Q: What is the target, and where on it is the site?

A: It is the large ribosomal subunit protein mL49 from Tuber, possibly just one domain of it. The site is mostly loops, comprising Glu15 to Phe20, His22, Glu50, Gly51, Gly98 and Phe99, with Ser95 and Leu97 in helix. No binding was measured; all structures and outcomes here are computed predictions.

Q: Here is the target sequence: MLPTTNCYIVQRKIEPLPYFVHRTENNNFPVYQEYKAGGNKLQTRIRRVEGNLQFLRDQIESALRMEKGQVKISSLAGHVIVKGRRRDEIVRFLSDLGF

The starting binder is a nanobody: QVQLQESGGGLVQAGGSLRLSCVASGRTISSAMVVWFRQAPGKERKFVAAIYRSNSRAAESVKGRFTISRDNAKNTVHLQMNSLKPEDTAVYYCHSYYFKTPDQYWGKGTQVTVSS

Structure prediction before any mutation:
Amino acid sequence: MLPTTNCYIVQRKIEPLPYFVHRTENNNFPVYQEYKAGGNKLQTRIRRVEGNLQFLRDQIESALRMEKGQVKISSLAGHVIVKGRRRDEIVRFLSDLGF
Amino acid sequence: QVQLQESGGGLVQAGGSLRLSCVASGRTISSAMVVWFRQAPGKERKFVAAIYRSNSRAAESVKGRFTISRDNAKNTVHLQMNSLKPEDTAVYYCHSYYFKTPDQYWGKGTQVTVSS
């Protein structure tokens, strides 16, 4: 059984995040479910990321218990791309960080 | 040299309000992500709120009560703290982070004490 959120927060050092995720003009999280290769390959895209995209990728890999290579970066576009149908999990993750 | 100076702390009764200011010198704050942290006695430093460009984020424990804002003309960031609780008692630190260099700077802190 996973520990409570309070247990996780108490046990982790909270540091400045070296990135920022900008909400849309409608105050929505910029997280979108996408389909590739004719709908057989699902992915979730986080847009409007500024700063250290690798840090965010690593956080998501850890939080969602994903293997290396399942979270990718598009540095020019400022995007982080997560394999699978992960929108709700990622929105919750960003919301829990206070974005 | 770049310096951050916090002000506006003090003693206030629970339910009251305070407005903290963080004035930057030596570098414009308009291009920085500015973060407020707080540290209660014997505890680790904790995130409170951040502002970058037109967006902000805040810790769940302060959402709805604290509002962060920036006045670029005065090179200043504010933290408006409403509905204060004794658990908000801490030293509040201003922190600035510049993504492109990267550089970061810390203020010396301002004490906020909330009495029950």

Numbering runs sequentially along each chain. The first trial is F99V, in CDR3, where the binder's Phe99 rests against target Pro18, Tyr19 and Gly51. Does it raise, lower or preserve binding?

A: It lowers predicted binding sharply, leaving no reliable pose. Valine is hydrophobic but probably too short to cover this patch.

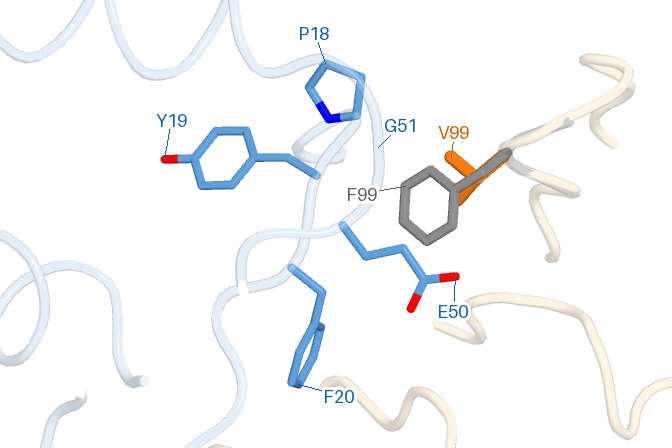
F99V, overlaid on the earlier pose near target Pro18, Tyr19 and Gly51, with the old side chain gray, the new one orange and target residues blue. The close-ups each come from a single predicted structure, whose polar contacts are dashed; the text follows the consensus of the predictions, so the two can differ.

Q: In CDR2, binder Tyr52 contacts target Phe20 and His22 and hydrogen-bonds to Glu50. Binder Ser56 grazes target Phe20 and Gly98, Ala58 makes a backbone hydrogen bond to that glycine, and CDR3's Pro102 has no lasting contact. Does Y52F/S56T/A58Y/P102N weaken binding?

A: No, it is predicted to be much stronger, and this becomes the parent sequence. Binder Phe52 keeps the packing without the hydrogen bond, Tyr58 keeps the backbone bond, and Thr56 and Asn102 contribute little or no contact. Binder Tyr97 now reaches target Pro16, and binder Phe99 reaches target Glu50. This trial alone cannot credit any one mutation.

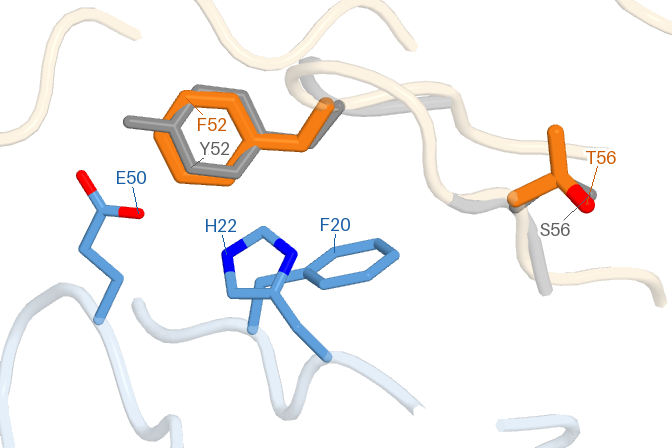
Y52F and S56T beside target Phe20, His22 and Glu50.

Q: Binder Ala50 and Thr56 brush target Phe20, and binder Tyr97 lies on target Pro16 and Pro18. Binder Arg57 forms a salt bridge with target Glu15, contacts Leu17, Phe20, Gly98 and Phe99, and hydrogen-bonds to the Leu97 backbone. Is A50L/T56L/R57Y/Y97F an improvement or a regression?

A: A large predicted regression, with no dependable placement. Losing the arginine's charge could matter, as could crowding from the leucines, but the effects cannot be separated.

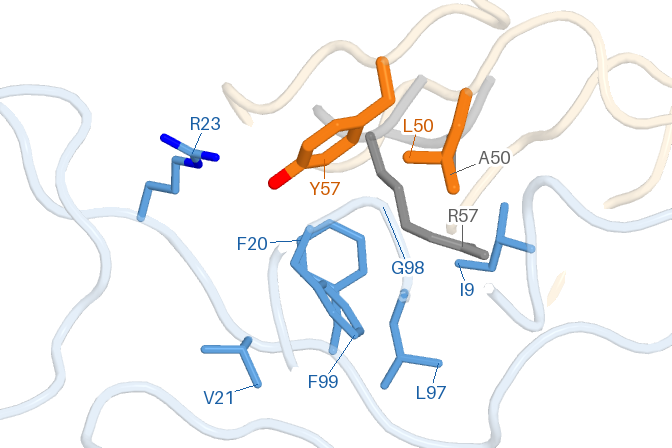
R57Y and A50L near target Phe20, Leu97, Gly98 and Phe99.

Q: Binder Phe99 now touches target Pro18, Tyr19, Glu50 and Gly51. Tell me whether F99H affects binding.

A: It seems to: predicted binding weakens greatly, and the pose becomes uncertain. Histidine retains a flat ring, but is probably too polar for a contact against proline and tyrosine rings.

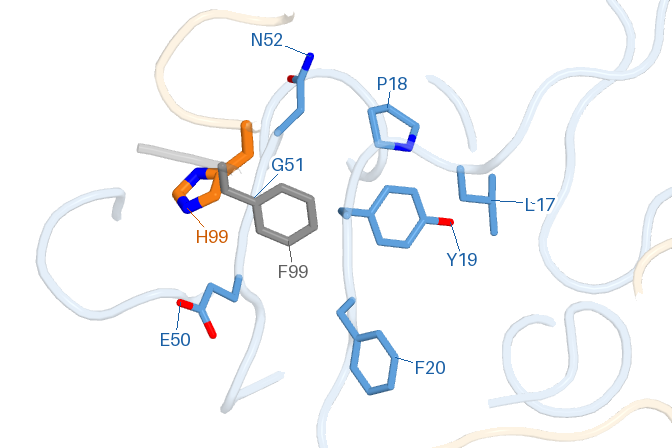
F99H beside target Pro18, Tyr19, Glu50 and Gly51.

Q: Binder Phe52 sits against target Phe20, His22 and Glu50. With the reversion F52Y, would the binder hold on more firmly?

A: No, far less firmly in the prediction. The hydrogen bond to target Glu50 returns, and binder Phe99 gains target Phe20. However, binder Phe47 and Arg57 lose their contact and salt bridge with target Glu15, and binder Tyr97 leaves target Pro16. Accommodating the hydroxyl may shift the whole nanobody, costing more than the bond earns. This isolates Phe52 as important to the parent sequence.

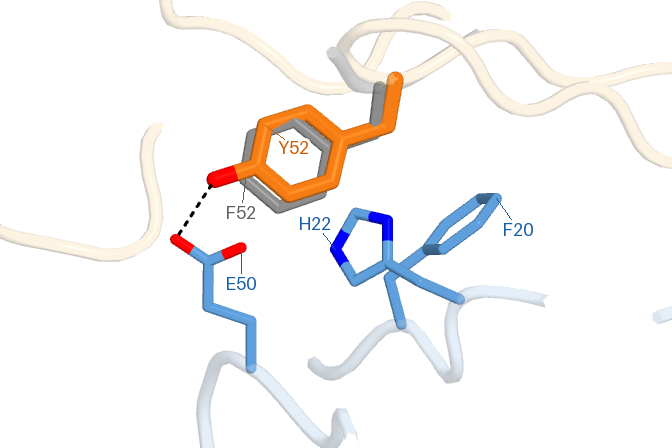
F52Y beside target Phe20, His22 and Glu50.

Q: What's the verdict on F99P, replacing the binder's ring on target Pro18 and Tyr19?

A: Unfavourable, with much weaker predicted binding and no trustworthy pose. Proline lacks the reach of phenylalanine, and its constrained backbone may also distort CDR3.

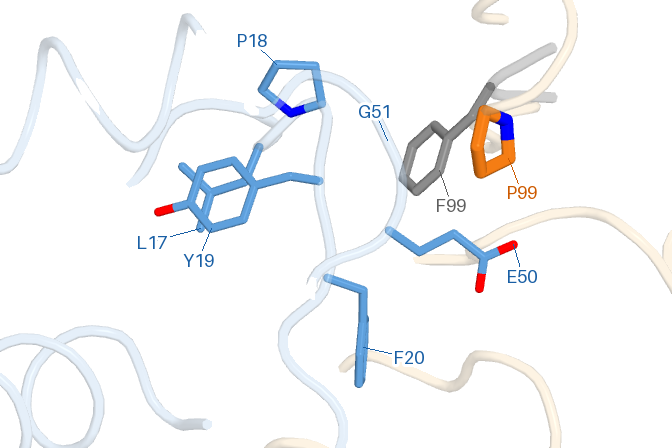
F99P near target Pro18, Tyr19, Glu50 and Gly51.

Q: Consider M33A in CDR1, where binder Met33 leans on target Phe20. Does binding rise, fall or hold?

A: It is predicted to fall. Ala33 makes no lasting contact, binder Phe47 loses target Glu15, and binder Arg57 loses both Glu15 and Leu17. Binder Asn55, Phe99 and Trp106 pick up the target's Arg23 backbone, Phe20 and Pro16, respectively. The binder probably resettles around the gap left by methionine, without making up the loss.

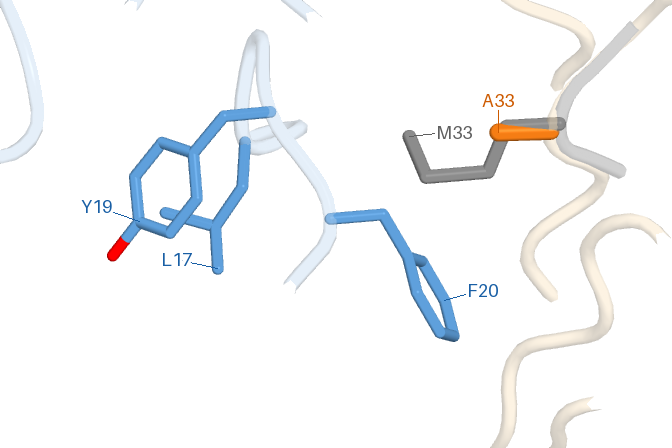
M33A near target Leu17, Tyr19 and Phe20.

Q: Its neighbour in CDR1, Val34, has no regular contact with the target. Does V34S make a weaker binder?

A: No, a stronger one by prediction, and it joins the parent sequence. Ser34 also stays clear of the target, so contacts do not explain the gain. An indirect effect on the shape of CDR1 is possible.

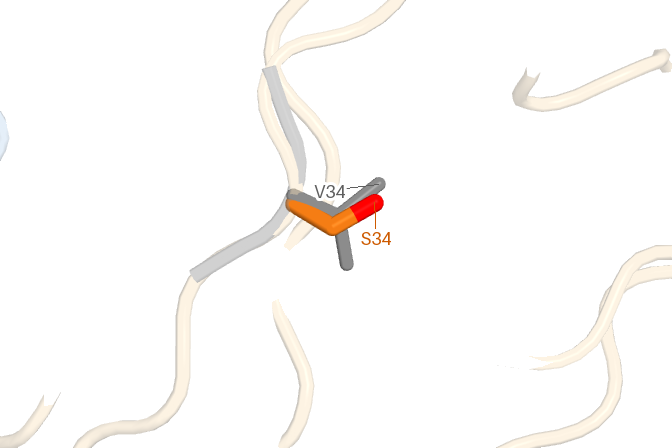
V34S, with no target residue close enough to be drawn.

Q: In CDR2, binder Asn55 packs against target Phe20 and His22 and hydrogen-bonds to the histidine. Is N55T a step forward or back?

A: A large step back in predicted binding. Thr55 retains those contacts, hydrogen bond included, so they offer no explanation. Threonine branches next to the backbone, which might strain this loop.

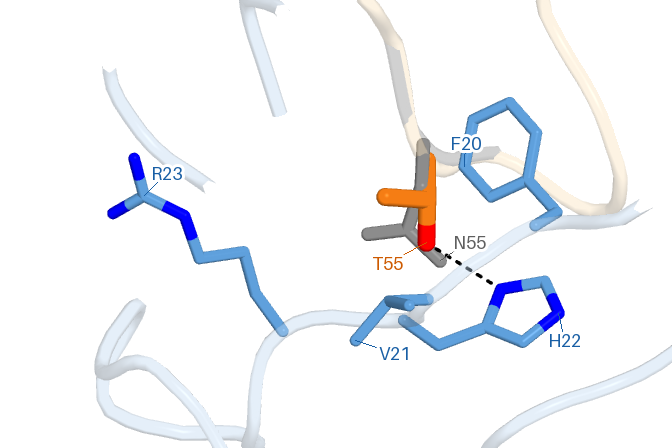
N55T beside target Phe20, Val21, His22 and Arg23.

Q: Tell me whether F99L, again at the binder's contact with target Pro18, Tyr19, Glu50 and Gly51, changes binding.

A: It doesn't appear to in the prediction, and the parent sequence keeps phenylalanine. Leu99 covers target Pro18, Tyr19 and Gly51, giving up only Glu50. Alongside valine, histidine and proline, this suggests the position needs a nonpolar side chain with enough reach, aromatic or not.

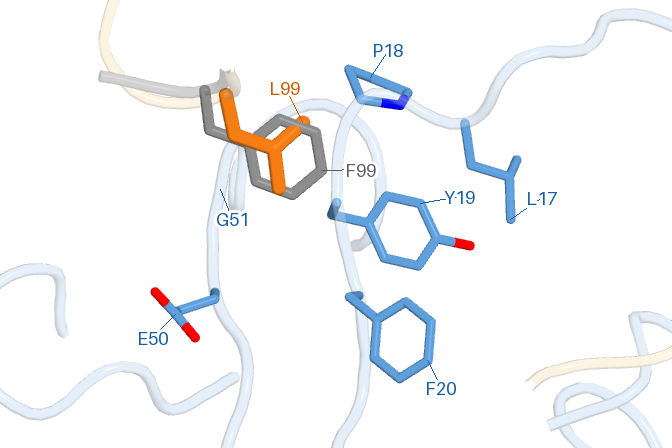
F99L beside target Pro18, Tyr19, Glu50 and Gly51.

Q: Binder Thr56 only skims target Phe20 and Gly98. Would T56Y give a firmer hold?

A: No, the predicted hold is about as firm as before, so threonine stays. Tyr56 skims the same residues plus target Phe99, while binder Arg57 loses its packing against target Leu97. The position seems too peripheral for a larger ring to pay off.

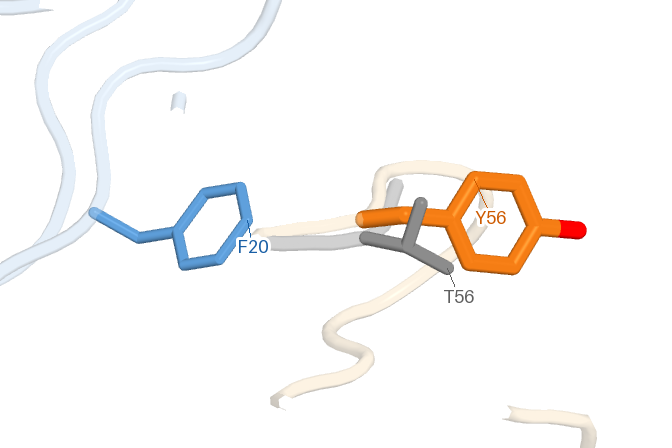
T56Y near target Phe20.

Q: In CDR3, binder Tyr97 covers target Pro16 and Pro18. What's the verdict on Y97M?

A: Unfavourable, with weaker predicted binding. Met97 still touches both prolines, but a flexible chain probably fits their rings less well than a flat aromatic face.

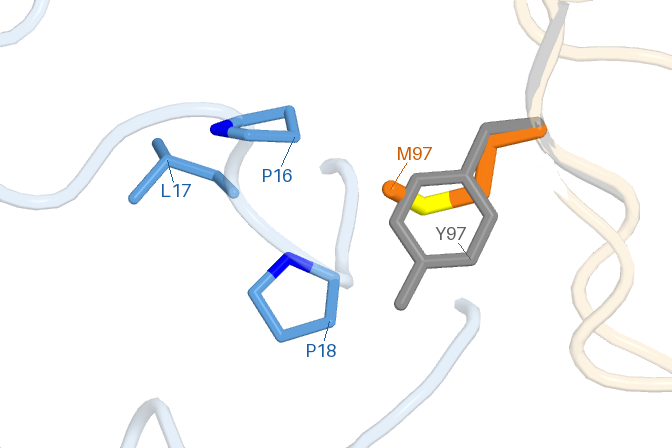
Y97M beside target Pro16, Leu17 and Pro18.

Q: Consider F52H/R57K/Y97F/F99Q. It replaces the binder's ring against target Phe20 and His22, its arginine bridging to target Glu15, and its CDR3 rings over target Pro16 to Tyr19. Does it raise, lower or preserve binding?

A: It lowers predicted binding greatly, and no clear pose emerges. Polar Gln99 is a suspect, given the histidine result there, but any of the mutations could contribute. This says little about lysine alone at 57.

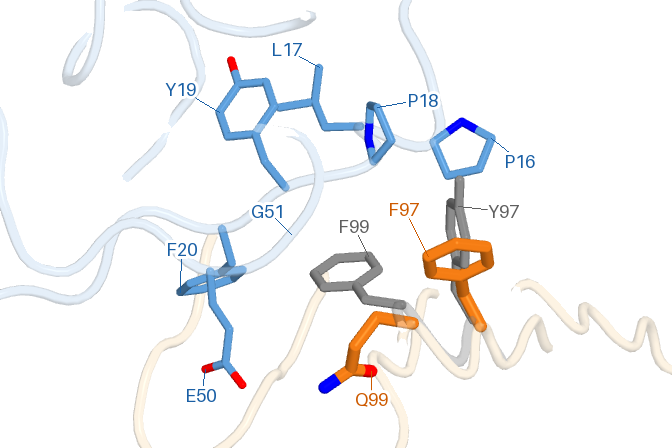
F99Q and Y97F, overlaid on the earlier pose near target Pro16, Pro18, Tyr19 and Glu50.

Q: Binder Gln104, in CDR3, makes only glancing contact with target Pro16. Does Q104D weaken binding?

A: Yes, the predicted loss is large, and the binder cannot be placed reliably. So light a contact does not account for that. The new negative charge may be unwelcome near target Glu15, or may alter CDR3 itself.

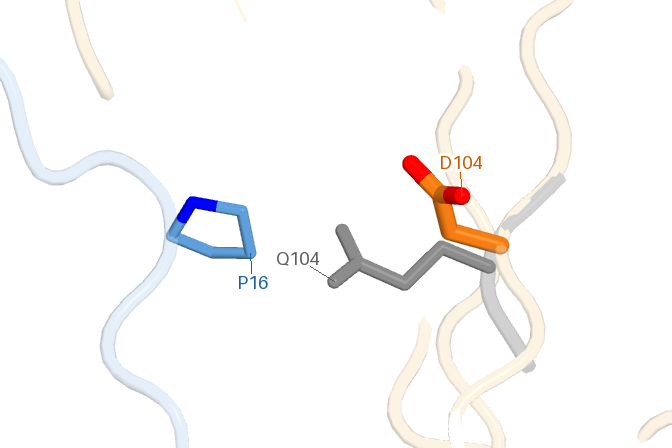
Q104D near target Pro16.

Q: Binder Asn55 bonds to target His22, binder Arg57 to target Glu15 and Leu97, and binder Tyr58 to the target's Gly98 backbone. Binder His95 touches target Pro16. Is N55Q/R57G/Y58F/H95S an improvement or a regression?

A: A severe predicted regression, without a credible pose. Glycine and serine remove side chains that touched the target, which plausibly hollows out the interface, though no single cause is isolated.

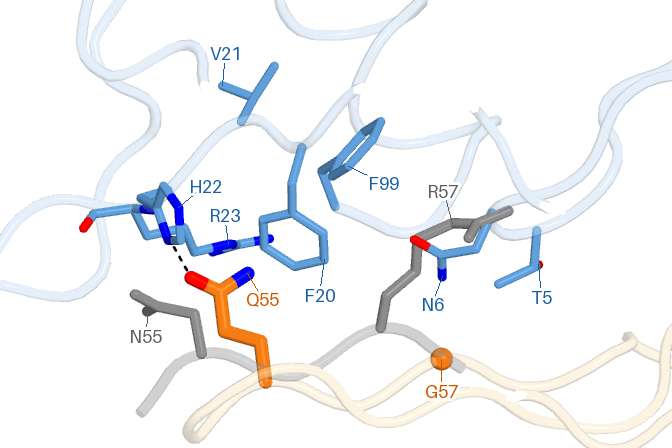
R57G and N55Q near target Phe20, His22, Arg23 and Phe99.

Q: Tell me whether R57Q/Y58S/Y97F/F99D affects binding. It alters the binder's CDR2 contacts with target Glu15 and Gly98 and its CDR3 contacts around target Pro18.

A: It seems to: predicted binding drops steeply, with no settled pose. Binder Gln57 cannot form a salt bridge, and Asp99 would put a negative charge on a largely nonpolar patch beside target Glu50. Both are plausible causes, neither tested alone.

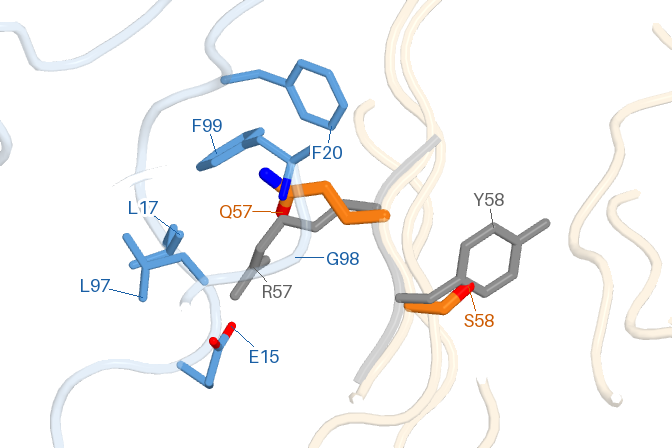
R57Q and Y58S, overlaid on the earlier pose near target Glu15, Leu97, Gly98 and Phe99.

Q: Back to binder Asn55, against target Phe20 and His22. Would N55S hold the target more firmly?

A: Yes, more firmly in the prediction, and the parent sequence takes it on. Ser55 keeps the packing and the hydrogen bond to target His22, just as threonine does, so contacts do not distinguish them. A small, unbranched side chain may make that bond with less crowding or strain.

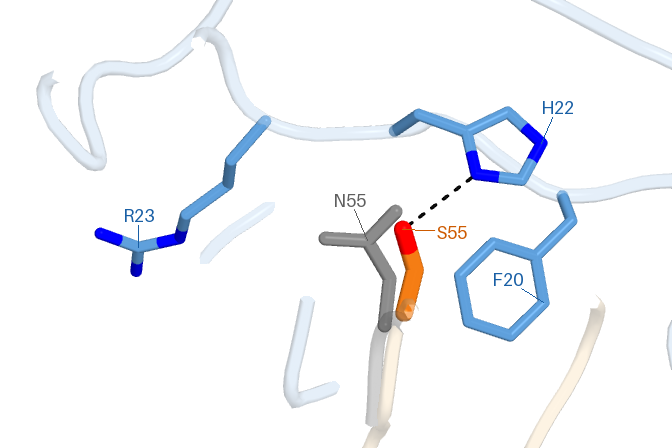
N55S beside target Phe20, His22 and Arg23.

Q: Binder Arg57 spans the target from Glu15 and Leu17 across Phe20 to Leu97, Gly98 and Phe99. What's the verdict on R57I?

A: Unfavourable, with far weaker predicted binding. Ile57 keeps target Phe20, Gly98 and Phe99, but loses Leu17, the Glu15 salt bridge and the Leu97 backbone bond. Binder Phe47, Ser55 and Tyr58 also lose contacts with target Glu15, His22 and Gly98, respectively, although binder Phe99 gains target Phe20. Arginine's length and charged tip probably anchor this side of the interface in a way that hydrophobic packing cannot.

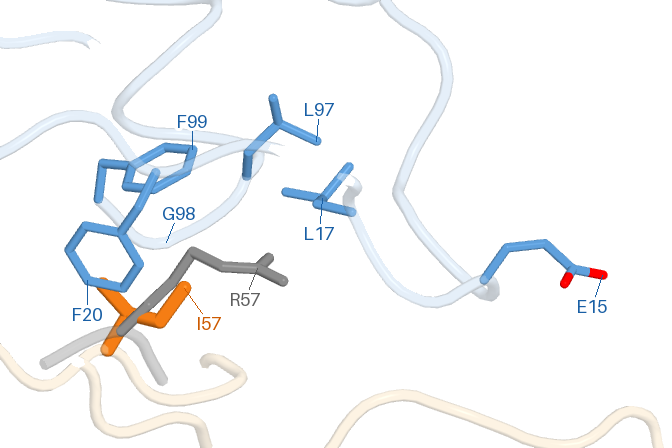
R57I near target Glu15, Leu17, Phe20, Leu97, Gly98 and Phe99.

Q: Consider F52Y/R53K/S55V/R57G. Binder Phe52 and Ser55 meet target Phe20 and His22, binder Arg53 touches that histidine and forms a salt bridge with target Glu50, and binder Arg57 pairs with target Glu15. Does binding rise, fall or hold?

A: It falls steeply in the prediction, and the placement is unreliable. F52Y is already costly alone, valine cannot make serine's hydrogen bond, and glycine removes the anchor at 57. The effect of R53K cannot be picked out.

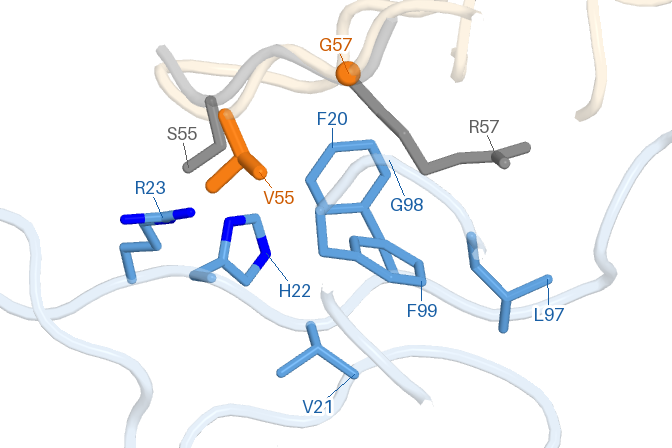
R57G and S55V, overlaid on the earlier pose near target Phe20, His22, Leu97 and Gly98.

Q: Which design comes out best overall?

A: The one carrying V34S/Y52F/N55S/S56T/A58Y/P102N, which has a confidently modelled interface and is predicted to bind much better than the start.

Its sequence is: QVQLQESGGGLVQAGGSLRLSCVASGRTISSAMSVWFRQAPGKERKFVAAIFRSSTRYAESVKGRFTISRDNAKNTVHLQMNSLKPEDTAVYYCHSYYFKTNDQYWGKGTQVTVSS

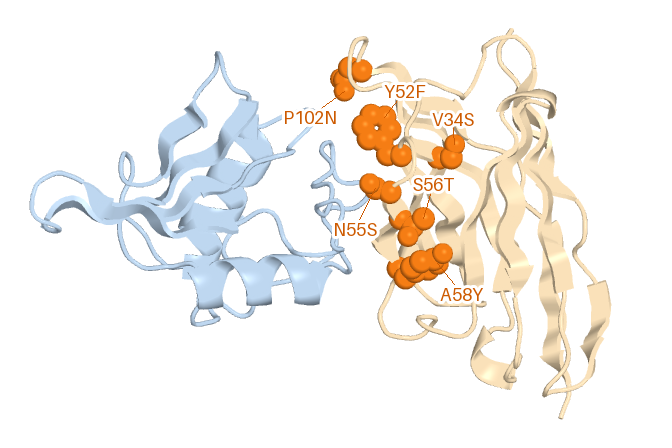
The whole final complex, with the target pale blue, the binder pale orange and side chains that differ from the start as orange spheres.

Q: What does this target want from a binder?

A: The predictions favor surrounding target Phe20 with binder Met33, Phe52 and Arg57, the arginine also reaching target Glu15 and the Leu97 backbone. At target His22, they favor a small hydrogen-bonding serine at binder position 55. Along target Pro16 to Tyr19, they prefer tyrosine to methionine at binder 97, and phenylalanine or leucine at binder 99. Away from the interface, binder Ser34 is favored over valine.

The modelled interface also includes binder Arg53 on target Glu50, the backbone of binder 58 on target Gly98, and binder Phe37, Phe47 and His95 around target Glu15 and Pro16, though none is tested alone.

On the binder, the predictions argue against short or polar side chains at 99, alanine at 33, tyrosine at 52, threonine at 55, aspartate at 104, and trading the arginine at 57 for hydrophobic packing alone.